An arginine on a helix of the target, a HEPN domain-containing protein, offers a binder both a positive charge to pair with and a long side chain to lie against. The binder here is an antibody Fv. All structures and binding outcomes described are computational predictions, not measurements.

The target sequence is: MSKKKIHGERNAQLSASLTEGQVYYDWAVTTAFYAAIHFVEDKVLPCELNGKDCKNIGEVRKAYNTRGRHEARERLVGDHLAGVASQYKWLDDRSRYSRYVTYKVSSAEASKANQYVREIFEYCYSQ

The starting Fv is: VH: EVQLVQSGAEVKKPGESLKISCKGSGYKFKLYAIGWVRQMPGKGLEWMGIIDPFWNFIRYSPSFQGQVTISADKSITTAYLQWSSLKASDTAMYYCARSLKGLPLALAHWGQGTLVTVSS VL: DIVMTQTPLSSPVTLGQPASISCRSSQSLLDGLGTTQLYWLQQRPGQPPRLLIYEASNRFSGVPDRFSGSGAGTDFTLKISRVEAEDVGVYYCMQGLEDPFTFGGGTKVEIK

Predicted starting complex, target first:
Amino acid sequence: MSKKKIHGERNAQLSASLTEGQVYYDWAVTTAFYAAIHFVEDKVLPCELNGKDCKNIGEVRKAYNTRGRHEARERLVGDHLAGVASQYKWLDDRSRYSRYVTYKVSSAEASKANQYVREIFEYCYSQ
Amino acid sequence: EVQLVQSGAEVKKPGESLKISCKGSGYKFKLYAIGWVRQMPGKGLEWMGIIDPFWNFIRYSPSFQGQVTISADKSITTAYLQWSSLKASDTAMYYCARSLKGLPLALAHWGQGTLVTVSS
Amino acid sequence: DIVMTQTPLSSPVTLGQPASISCRSSQSLLDGLGTTQLYWLQQRPGQPPRLLIYEASNRFSGVPDRFSGSGAGTDFTLKISRVEAEDVGVYYCMQGLEDPFTFGGGTKVEIK
């Protein structure tokens, strides 16, 4: 079992626990997104992009020539994990929005984050 | 197709215990939360709580915290609602419901209901 | 708790005529990404509830187009453009924004 999968599962479980606690929904969404990051990187990396062997998200960013790692990872998910790209993008967007624009997060949004991380997990590790 | 099949009607006396079930089929049970909704005779709908069977986390409405226990058994794809000591005021129809895929708050799939009657 | 207030309590309607049901929430149902967490359910006599409208205005699959939802913020409306005999029942609004999820008191639609 990979270290990334284990770290992802710990973050996903923390997210669900925070949602059950009904107080820190902003951190529930944030930890769900971090779980998704670990799962998608574990599933896709290492990979070959544009003739380059990419072992980490930093090398993916360079191969895609994106401004940052978030953009590179979103593209990586879109290209390799298309079935969950919308779930991943939602988690990315909501997590960033909660930390930098508004931190008030509803029970609805925390619940959605939890469901999306479960869908990403199943897509990455089932079948 | 998604189906939620609930256990049959129950007639009980005050003080008795009860566990009713909701069996899910036609989907990956552990991916979706199951909510419980009460409808007292001639009254509206009340959300009782929800269970996440993936991590076994449970959220209760404050009105039902400590009054009922929600649980699930993933191995038989079944959610449960149980009382340790029934009251006459527990007489109601109880529904389980599952959210829509990709819309975790749209309660689209409903069980047929379990009528619980508690009388002396 | 978010309080959901429905009016009218009862809506007797002539067959083929429109019906309109109002729902008001005690606070905005708009989430942080612009999604309105308001749902409409129908309960026909002797049946479990059934989803009609999700996120204020989207018809669920299999729901006839005579049903429509509208509204934003705290004020919402379900309309039935031409009431049919099968539309008899109780209609509930529900907020799915914050725990505990709460329902309106219901509006009974019946044929005059």

Binder residues carry the prefix H: or L: for the heavy or light chain and are numbered sequentially along each, while target residues have no prefix. The arginine is R118. The heavy chain covers it and its neighbours Q115 and E122, and the light chain meets the stretch from S106 to E109.

The first candidate is L:L97F. This CDR-L3 leucine rests against S106, while its backbone hydrogen bonds to the backbones of S107 and A108. The predicted affinity of the variant, set against the starting design, comes out far behind. No reliable pose emerges, but a rigid ring may keep the loop too far away for that backbone pairing.

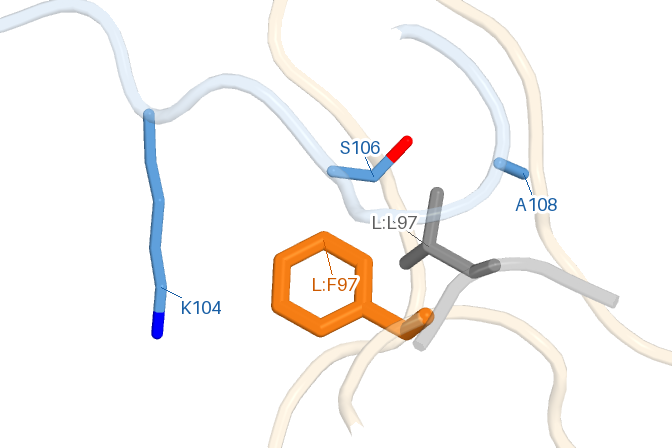
The L:L97F site, with the old side chain in gray, the new one in orange, and target residues K104, S106 and A108 in blue. The close-ups each come from a single predicted structure, whose polar contacts are dashed; the text goes by what most predictions agree on, which may be fewer bonds.

H:R59T replaces a CDR-H2 arginine that lies along T19 and E20 and hydrogen bonds to S107 and S111. In the model, the variant looks like a far worse binder than the running best. Its placement is uncertain, though threonine is presumably too short to span these two segments of the target.

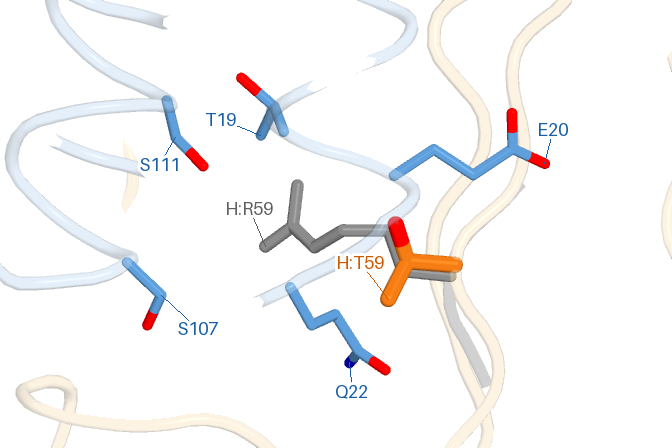
H:R59T with target residues T19, E20, Q22, S107 and S111.

L:G32R alters a CDR-L1 glycine whose backbone hydrogen bonds to E109. The effect on predicted binding is strongly negative. The complex is not modelled convincingly, perhaps because the loop needs glycine's flexibility or lacks room for arginine.

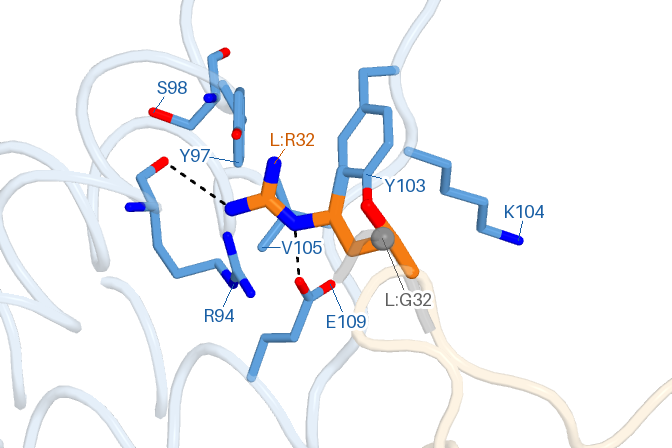
L:G32R with target residues including R94, Y97 and E109.

H:D52A changes the CDR-H2 aspartate that forms a salt bridge with R118. The variant's computed affinity falls far behind that of the running best. Its contacts cannot be read with confidence, but alanine cannot pair with a charge, which suggests that R118 needs an acidic partner here.

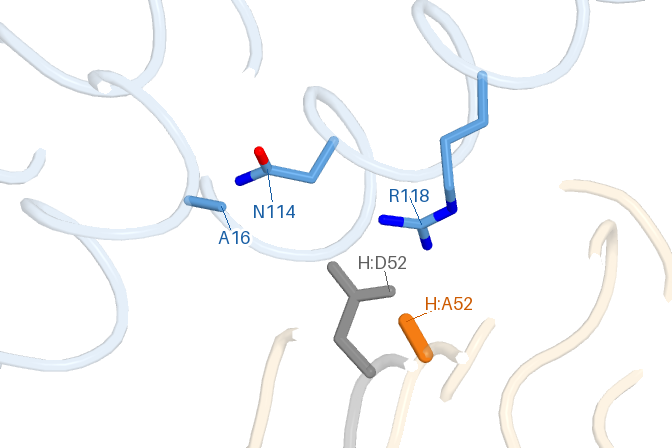
H:D52A with target residues A16, N114 and R118.

In the same loop, H:F54L exchanges a phenylalanine lying against R118 and F121. As modelled, the variant looks like neither a better nor a worse binder than the running best, and is not kept. Leucine touches the same residues, while H:W55 trades contact with A16 for R118. Hydrophobic bulk apparently suffices without a ring.

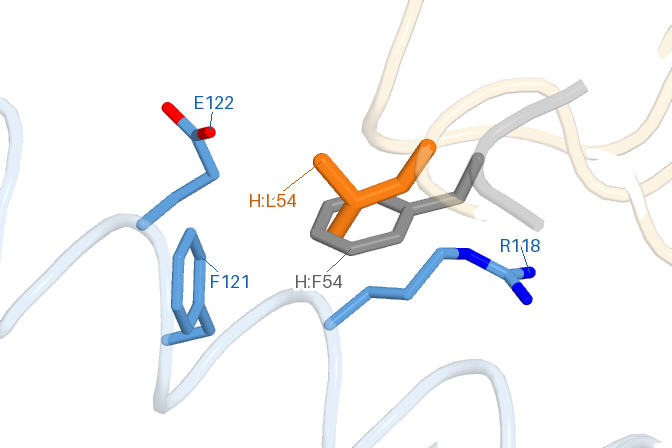
H:F54L with target residues R118, F121 and E122.

The next candidate is H:K30E/H:G102L/L:D31R/L:L97N. Beforehand, H:K30 forms a salt bridge with E122, the H:G102 backbone hydrogen bonds to Y116, L:D31 sits against the like-charged E109, and L:L97 holds S106 through A108. The combined effect on predicted binding is strongly negative, and no dependable pose results. Charge repulsion at E122 or crowding in CDR-H3 could contribute, but no single mutation can be blamed.

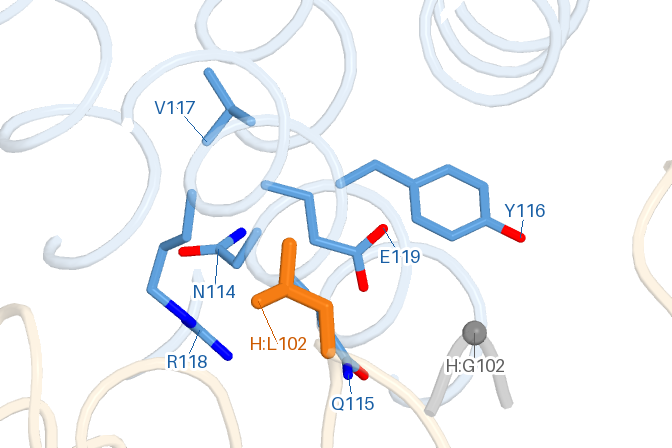
H:G102L, with the variant laid onto the earlier design's pose, beside target residues N114 through E119.

H:G102M changes only that CDR-H3 glycine, the backbone partner of Y116. Its predicted affinity, set against the running best, comes out far behind. The binding geometry is unresolved, but both substitutions at this position are consistent with a turn that cannot accommodate a large side chain.

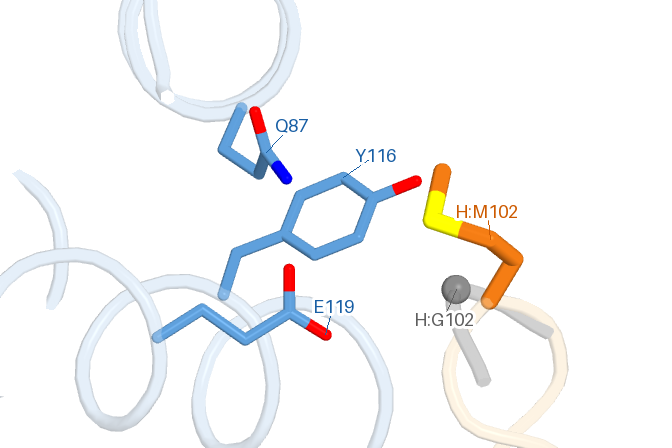
H:G102M with target residues Q87, Y116 and E119.

H:K28L replaces a CDR-H1 lysine that only grazes E122, S126 and Q127. In the prediction, the variant looks like a worse binder than the running best, which is still the starting design. It cannot be placed reliably. The lysine may attract E122 even without close contact, which leucine cannot do.

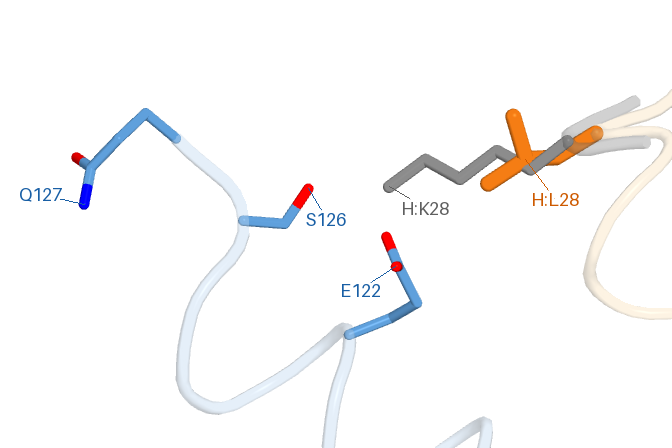
H:K28L with target residues E122, S126 and Q127.

H:S99E alters a CDR-H3 serine that scarcely reaches Q115. The effect on predicted binding is positive, and the mutation is carried forward. Glutamate hydrogen bonds to Q115 and forms a salt bridge with R118, so its reach and charge probably explain the gain. Nearby, H:Y32 gains a hydrogen bond to E119 and the H:G102 backbone gains one to Q115, although bonds from the binder's backbone to E20 and E109 are lost.

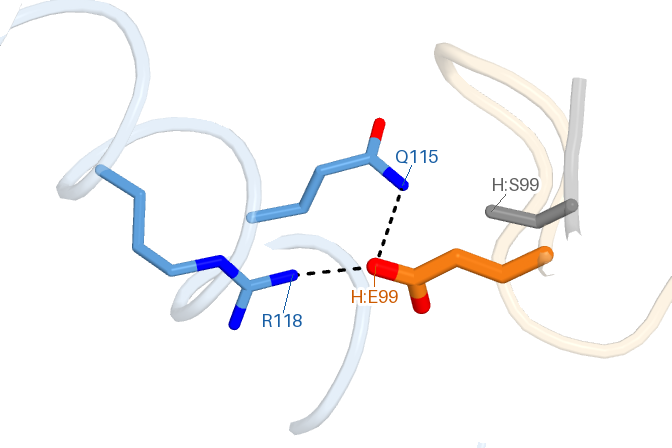
H:S99E with target residues Q115 and R118.

H:L103S changes a leucine in the same loop, also in marginal contact with Q115. The variant's computed affinity comes out ahead, making it the running best. Serine is just as peripheral; L:D31 regains contact with E109, and H:R59 loses its hydrogen bond to S107. These contacts do not explain the improvement.

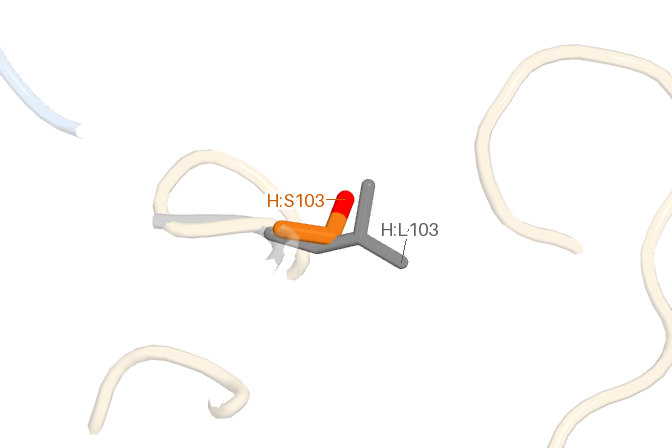
H:L103S, with no target residue near enough to be drawn.

H:F57S replaces a CDR-H2 phenylalanine spread across Q13, A16, S17 and E20. In the model, the variant looks like a better binder than the running best and takes its place. Serine touches A16 and hydrogen bonds to its backbone, H:W55 meets R118, and H:R59 recovers its bond to S107, though L:E98 loses a salt bridge with K104. A small polar residue may let the loop settle more comfortably against this helix.

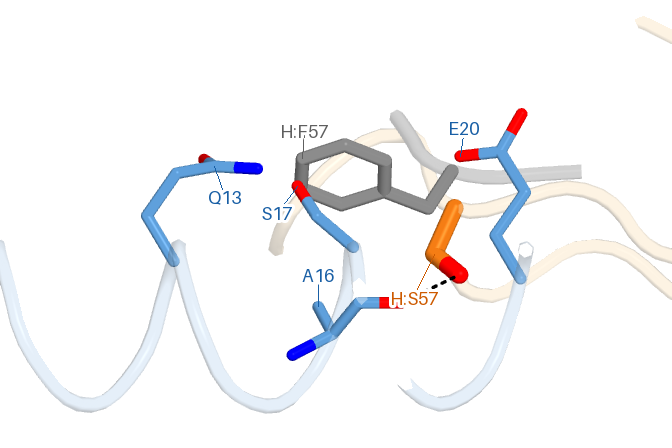
H:F57S with target residues Q13, A16, S17 and E20.

L:E98T alters a CDR-L3 glutamate that rests on S106. The effect on predicted binding is negative, so glutamate stays. Threonine only brushes S107, and H:R59 loses its hydrogen bond there. The shorter, branched side chain probably covers this target loop less well.

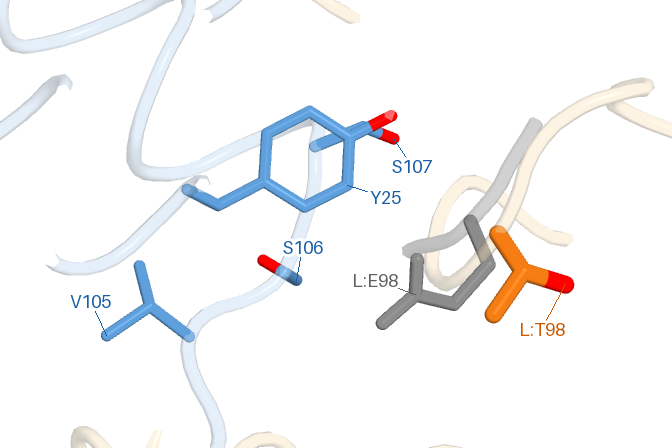
L:E98T with target residues Y25, V105, S106 and S107.

H:L31Y/H:L100N/H:P104E/L:G96R changes three loops together. H:L31 contacts R118 and E122, the H:L100 backbone hydrogen bonds to Q115, H:P104 lies on S111 and K112, and L:G96 skims A108. The variant's predicted affinity, set against the running best, comes out far behind. No trustworthy pose is available. Added bulk and charge along the central helix may be responsible, but the individual effects cannot be separated.

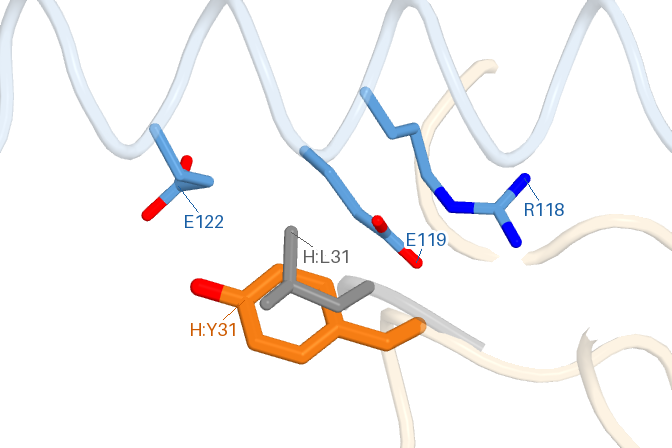
H:L31Y with target residues R118, E119 and E122.

Another combination is H:D52E/H:F54M/H:L105T/L:L33T. Here H:D52 pairs with R118, H:F54 covers R118 and F121, H:L105 touches A108, and L:L33 leans on W90 and R94. As modelled, the variant looks like a better binder than the running best, and all four mutations are kept. Each new residue preserves those contacts, and L:T33 adds E109. H:W55 shifts from E9 and A16 toward V117 and F121, H:P104 reaches Q115, and H:R59 loses its bond to S111. A closer fit along the R118 helix is a plausible cause, though no one mutation can take the credit.

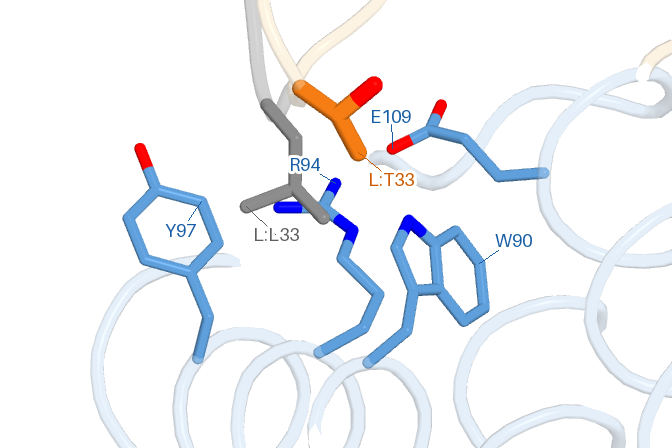
L:L33T with target residues W90, R94, Y97 and E109.

L:D99M replaces a CDR-L3 aspartate that hydrogen bonds to Q22 and S107. The effect on predicted binding is neutral, and aspartate is retained. Methionine bonds to S107 through its backbone, L:E98 and L:F101 also engage S107, and H:R59 switches its hydrogen bond from S107 to S111. These adjustments may offset the loss of the carboxylate.

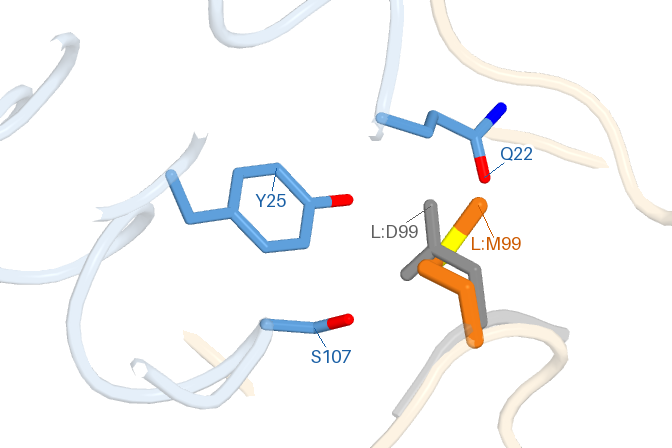
L:D99M with target residues Q22, Y25 and S107.

H:P104L changes the CDR-H3 proline seated against S111, K112 and Q115. The variant's computed affinity comes out behind that of the running best, and it is set aside. Leucine touches the same residues, but H:Y32 and H:K101 lose their hydrogen bond and salt bridge to E119, and the H:G102 backbone releases K112. Proline probably holds the loop in a shape that positions its neighbours.

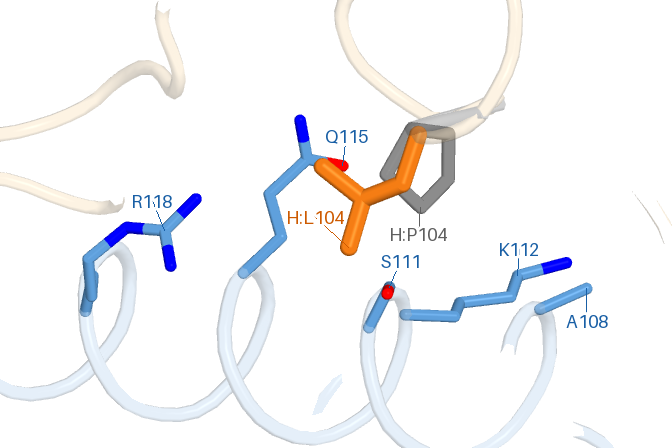
H:P104L with target residues including S111, K112 and Q115.

The best design overall is H:D52E/H:F54M/H:F57S/H:S99E/H:L103S/H:L105T/L:L33T, which has a confidently modelled interface and is predicted to bind far better than the start.

Its sequence is: VH: EVQLVQSGAEVKKPGESLKISCKGSGYKFKLYAIGWVRQMPGKGLEWMGIIEPMWNSIRYSPSFQGQVTISADKSITTAYLQWSSLKASDTAMYYCARELKGSPTALAHWGQGTLVTVSS VL: DIVMTQTPLSSPVTLGQPASISCRSSQSLLDGTGTTQLYWLQQRPGQPPRLLIYEASNRFSGVPDRFSGSGAGTDFTLKISRVEAEDVGVYYCMQGLEDPFTFGGGTKVEIK

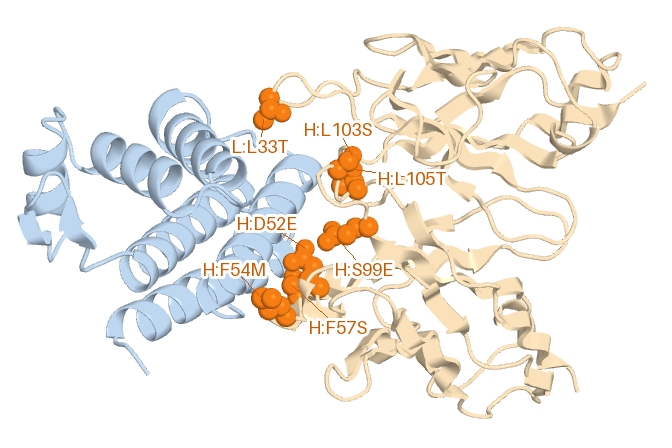
The final complex, with the target in pale blue, the binder in pale orange, and side chains that differ from the start as orange spheres.

Against this target, the predictions favor surrounding R118 with both charge and nonpolar surface. That means acidic side chains at H:52 and H:99, a hydrophobic one at H:54 that need not be aromatic, and H:L31 and H:W55 alongside. The acidic E119 and E122 are met by lysines at H:101, H:28 and H:30. A small polar residue at H:57 suits the helix around A16, while a long arginine at H:59 links that helix to S107. In the light chain, leucine at L:97 and glutamate at L:98 are preferred against S106 through A108, whereas L:99 tolerates methionine.

The predictions disfavor removing the charge at H:28 or H:52, shortening H:R59 or L:E98, and putting phenylalanine at L:97. They also argue for keeping the residues that appear to shape the loops, since bulkier replacements for L:G32, H:G102 and H:P104 each weaken modelled binding.